Student: The target is the disintegrin domain of zinc metalloproteinase-disintegrin-like Eoc1, from Echis ocellatus. How does an antibody grip a site made of cysteine-rich loops, with charges of both signs and few large hydrophobic side chains?

Target: PPVCGNSLVEVGEDCDCGSPGYCRNPCCNAATCKLTPGSQCADGECCDQCRFTRAGTECRPARDECDKADLCTGQSAECPADQFQRN

Starting antibody Fv, numbered sequentially along each chain: VH: QVQLVQSGAEVKKPGSSVKVSCKASGYNFEFSTMSWVRQAPGQGLEYLGIIIPLLGTANYNEKFKGRVTITADKSTSTAYMELSSLRSEDTAVYYCARSLPGGGGRSLPYDVWGQGTMVTVSS VL: DVVMTQSPLSLPVTLGQPASISCRSSQSLLDSNGNTDLYWFQQRPGQSPRRLIYKVSNRDSGVPDRFSGSGSGTDFTLKISRVEAEDVGVYYCMQGLEEIDTFGQGTKLEIK

Tutor: Such a surface generally calls for matching charges and hydrogen bonds to repay the cost of displacing water. All structures and outcomes here are computed rather than measured, with each mutation's effect inferred from a predicted interface.

Student: The first trial makes heavy-chain N59Y and G105Y. What happens?

Tutor: N59 hydrogen-bonds to the backbone of target G21, and the G105 backbone to target D43. The pair gives a predicted loss. No reliable bound arrangement emerges, so contacts cannot explain it. The start remains the working design.

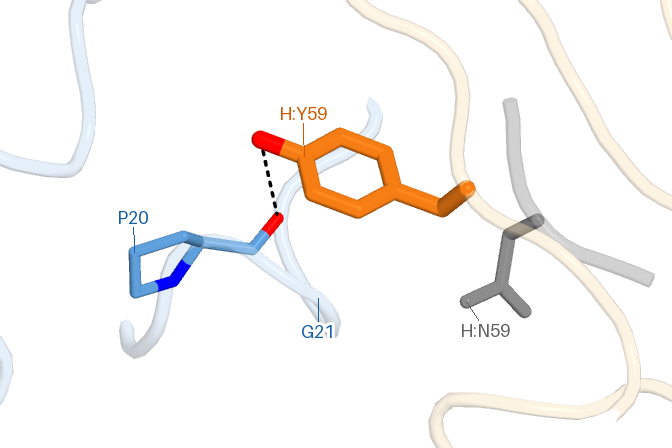
Heavy-chain N59Y beside target P20 and G21, with the old side chain gray, the new orange and target residues blue. Here and below, any dashes link polar atoms that lie close in one sampled model; the text follows the consensus of the predictions, so the two can differ.

Student: What about light-chain I100D, in CDR-L3?

Tutor: I100 only grazes target R24. Predicted binding is about the same, and the mutation is dropped. The aspartate finds no steady partner, suggesting that an acid near an arginine does not guarantee a salt bridge.

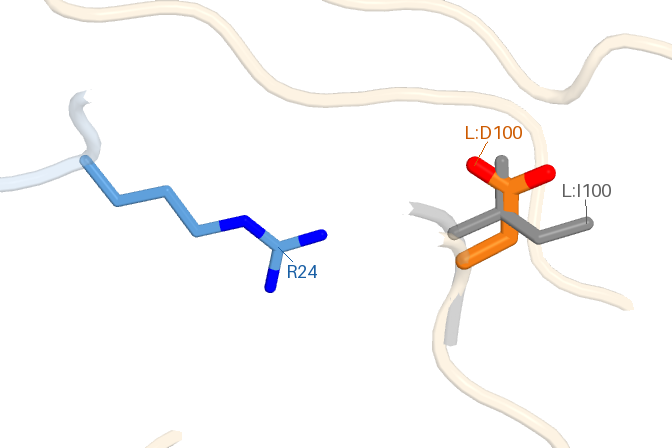
Light-chain I100D with target R24.

Student: And light-chain I100E?

Tutor: It replaces the same marginal contact, and the predicted effect is again neutral. Despite its longer reach, glutamate merely brushes target R24. Isoleucine stays.

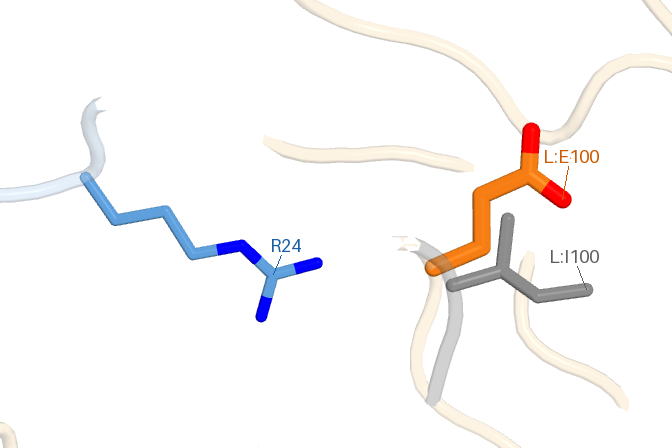
Light-chain I100E with target R24.

Student: How about heavy-chain F31Y and G104N with light-chain S32G and E99Q?

Tutor: F31 rests against target G38 and C50, G104 skims target D43 to E45, and S32 has no steady contact. E99 packs against and hydrogen-bonds to target Y22, while its backbone bonds to target R24. This variant is predicted to bind worse and is discarded. Its placement is too uncertain to blame any one mutation.

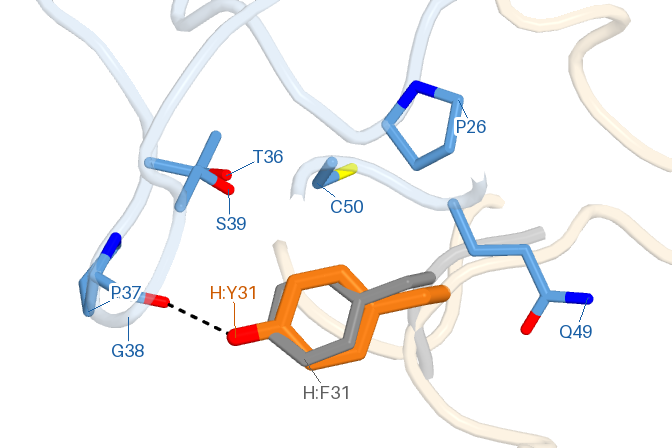
Heavy-chain F31Y with target residues including G38 and C50.

Student: Suppose heavy-chain F31Y, T33I and G104N accompany light-chain E99Q?

Tutor: T33, in CDR-H1, lies against target P26, and the others start as just described. The predicted effect is negative, so the working design stands. Again, there is no dependable pose to interpret.

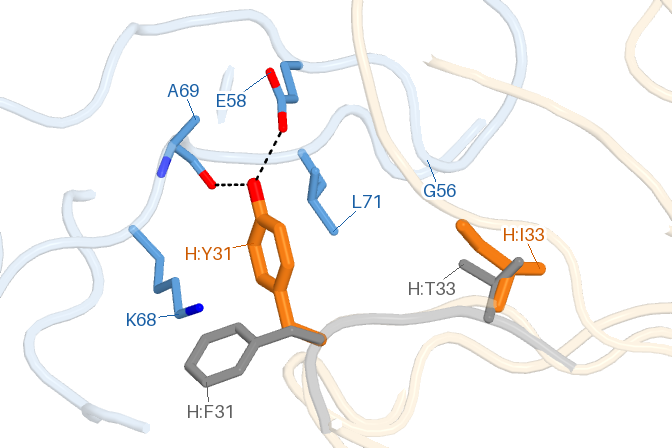
Heavy-chain F31Y and T33I near target E58, K68 and L71, with the old binder laid onto the new pose.

Student: What does heavy-chain G102K do?

Tutor: G102, in CDR-H3, hardly reaches target D43. The result is a large predicted gain, and this becomes the working design. Lysine itself only brushes target C47 and D48, but the backbones of heavy-chain F31 and P101 gain hydrogen bonds to target Q49. P101 also packs there, while heavy-chain T33 leaves target P26. Replacing flexible glycine may settle the loop, and a positive charge plausibly suits these acidic surroundings.

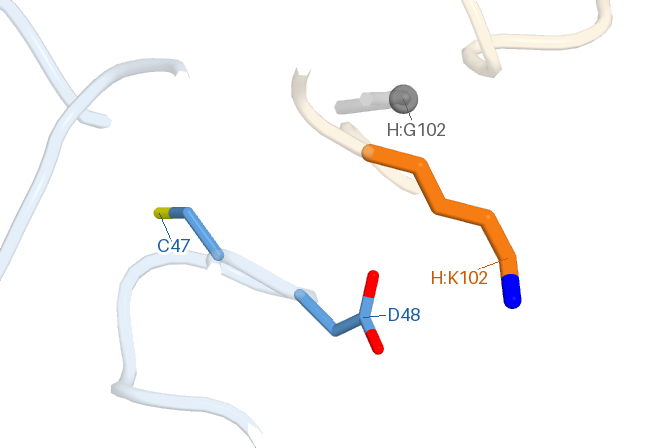
Heavy-chain G102K with target C47 and D48.

Student: And heavy-chain M34I?

Tutor: M34, in CDR-H1, makes no lasting target contact. Predicted binding holds level. Isoleucine makes none either, which may explain why, and it is not kept.

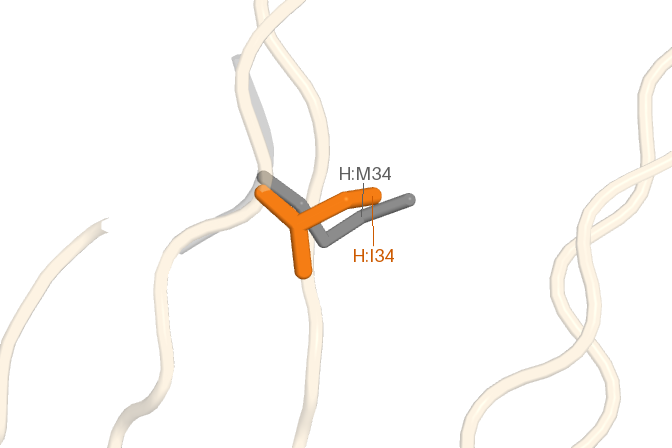
Heavy-chain M34I, with no target residue close enough to draw.

Student: What follows from heavy-chain F31Y, K102G, G103D and G104N?

Tutor: F31 contacts target G38, Q49 and C50, and K102 grazes target C47 and D48. The G103 backbone bonds to target C47, and that of G104 to target D43 and G44. A predicted loss follows, and the set is rejected. Y31 adds a bond to the backbone of target P37, but positions 102 to 104 make only glancing contacts, and CDR-H3 releases target Q49. Removing lysine and adding an acid near target D43 may both contribute.

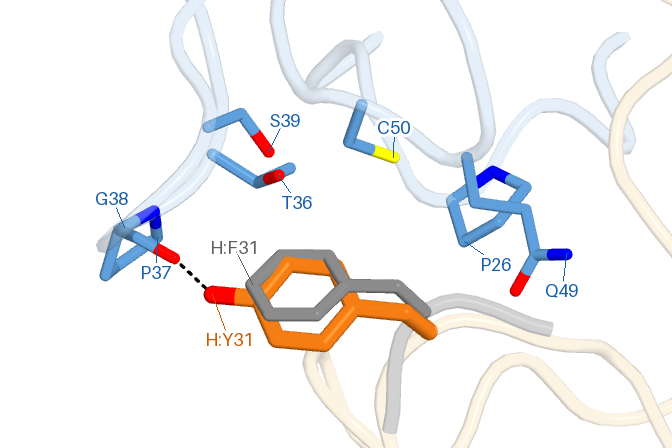
Heavy-chain F31Y with target residues including P37, G38 and C50.

Student: How does heavy-chain N59Q fare with light-chain E99I?

Tutor: N59 bonds to target G21, while E99 contacts target Y22 and R24. There is little predicted change, so neither is kept. Q59 adds a bond to the backbone of target C23, but heavy-chain R106 loses its salt bridge to target E45, perhaps offsetting that. I99 preserves the packing and backbone bond, which apparently need no acid.

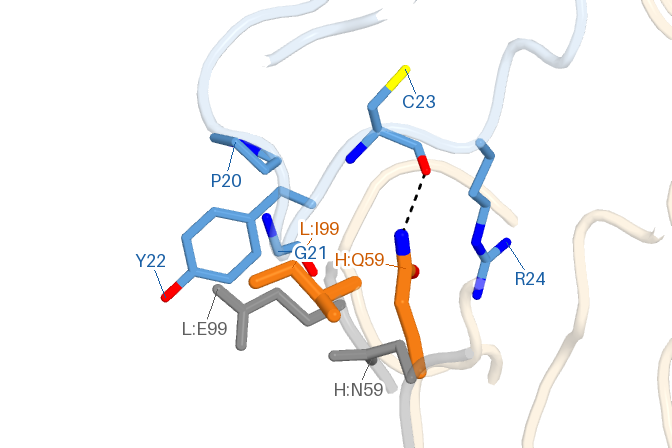
Heavy-chain N59Q and light-chain E99I with target P20 to R24.

Student: What about a trial of heavy-chain L54I, L108I and P109N with light-chain D37Y?

Tutor: Only L54, in CDR-H2, has a steady contact, against target T36. The combination is predicted to bind slightly better and becomes the working design. I54 reaches both target P26 and T36, and I108 leans on target R24, while N109 and Y37 have no steady target partners. The extra nonpolar packing may help, though no mutation is isolated.

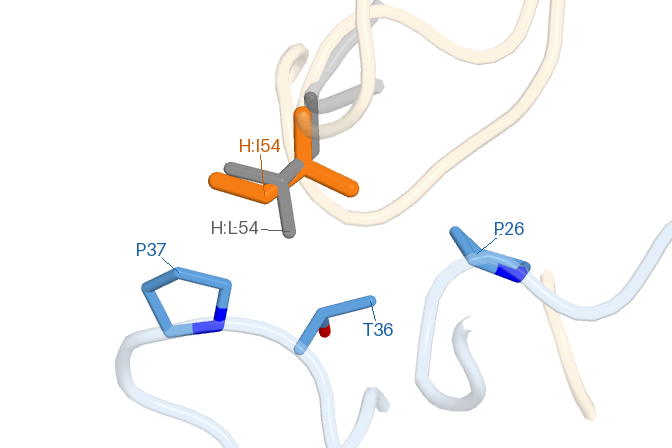
Heavy-chain L54I with target P26, T36 and P37.

Student: And heavy-chain I50Y, P101Y, G103T and G104Y?

Tutor: I50 sits against target R24, and P101 against target P26 and C27. G103 skims target A42 to G44, and the G104 backbone bonds to target D43. The predicted loss is large, and nothing carries forward. Y50 and Y104 add hydrogen bonds, but Y101 trades proline's contacts for target N25, heavy-chain I54 leaves target P26, and heavy-chain R106 leaves target Y22. So much added bulk at once may displace the loops.

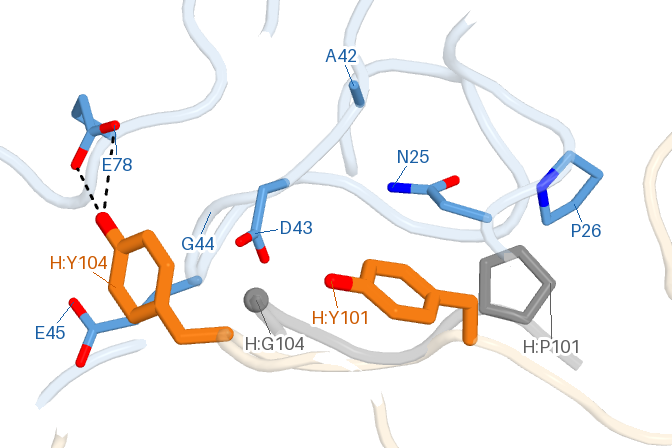
Heavy-chain P101Y and G104Y with target residues including N25, D43 and E78.

Student: What does heavy-chain G104N do alone?

Tutor: Glycine offers that backbone bond to target D43. The predicted effect is neutral, so glycine stays. Asparagine instead contacts target C17, Y22 and R24, suggesting that the loop finds a different but comparable arrangement.

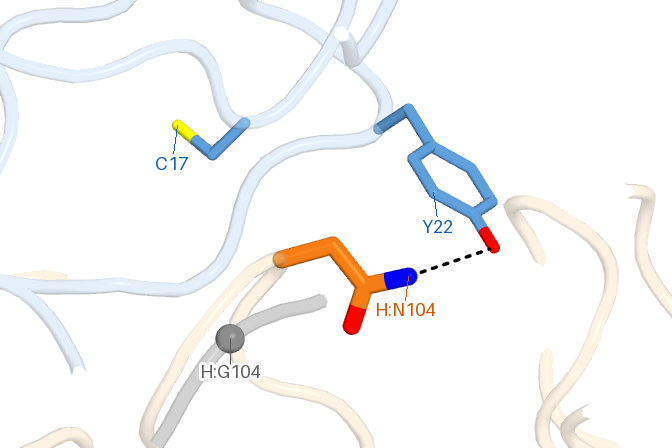
Heavy-chain G104N with target C17 and Y22, the old binder laid onto the new pose.

Student: How about heavy-chain I54L and G104N with light-chain E99Q and D101G?

Tutor: I54 covers target P26 and T36, G104 bonds to target D43, and E99 contacts target G21, Y22 and R24. D101 forms a salt bridge with that arginine. This variant is predicted to bind far worse and is set aside. The bridge vanishes, as does the bond from heavy-chain Y47 to target R24. Neutral residues gain contacts with the arginine but probably cannot replace its countercharge, although the other mutations may contribute.

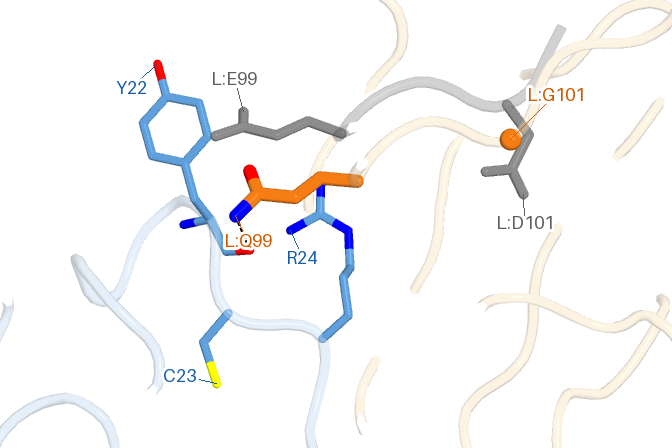
Light-chain E99Q and D101G with target Y22, C23 and R24, the old binder laid onto the new pose.

Student: And heavy-chain E30Y with G103S?

Tutor: E30 grazes target P26, and G103 target A42 to G44. The predicted effect is negative, leaving the working design unchanged. Y30 makes only faint contacts and S103 presses against target D43, while heavy-chain I54 and P101 lose their packing on target P26 and C27, respectively. A side chain at 103 may disturb the loop, but this is not isolated.

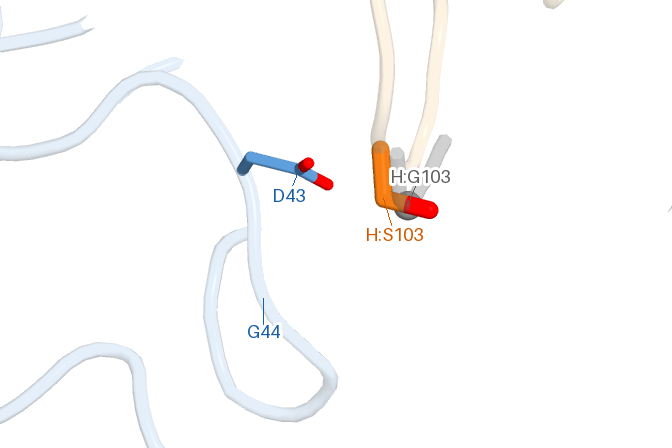
Heavy-chain G103S with target D43 and G44.

Student: What happens with heavy-chain P101W and light-chain E99N?

Tutor: P101 rests on target P26 and C27, and E99 contacts target G21, Y22 and R24. A slight predicted gain makes this the working design. Tryptophan keeps proline's contacts, packs against and hydrogen-bonds to target N25, and bonds to the backbones of target A42 and Q49. N99 retains target Y22 and R24. Tryptophan's broad ring and hydrogen-bond donor plausibly suit this polar surface, though either mutation could be responsible.

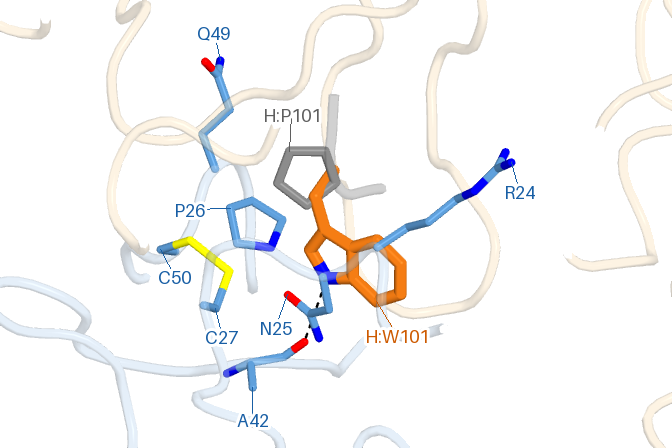
Heavy-chain P101W with target residues including N25, P26, A42 and Q49.

Student: Which design is best overall?

Tutor: This one: VH: QVQLVQSGAEVKKPGSSVKVSCKASGYNFEFSTMSWVRQAPGQGLEYLGIIIPILGTANYNEKFKGRVTITADKSTSTAYMELSSLRSEDTAVYYCARSLWKGGGRSINYDVWGQGTMVTVSS VL: DVVMTQSPLSLPVTLGQPASISCRSSQSLLDSNGNTYLYWFQQRPGQSPRRLIYKVSNRDSGVPDRFSGSGSGTDFTLKISRVEAEDVGVYYCMQGLENIDTFGQGTKLEIK

It carries heavy-chain L54I, P101W, G102K, L108I and P109N, plus light-chain D37Y and E99N. It is predicted to bind far better than the start, with moderate confidence in the interface.

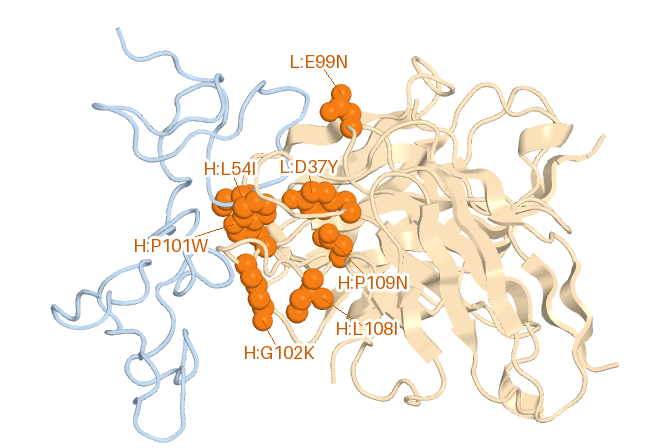
The final complex, with the target pale blue, the binder pale orange and side chains differing from the start as orange spheres.

Student: So what does this target want from a binder?

Tutor: The predictions favor an acid at light-chain 101 facing target R24, supported by a hydrogen bond from heavy-chain Y47 and packing from heavy-chain I50 and I52. They favor nonpolar side chains at heavy-chain 31, 54 and 55, covering target P26, T36, G38 and C50.

In heavy-chain CDR-H3, they favor lysine at 102, the clearest single predicted gain, alongside W101 spanning target N25 to C27 and R106 pairing with target E45 and D48. Light-chain 99 appears more permissive.

They argue against removing the acid opposite target R24 or adding several bulky residues together. Every trial replacing heavy-chain F31 or G103 also gives a predicted loss, though always alongside other mutations.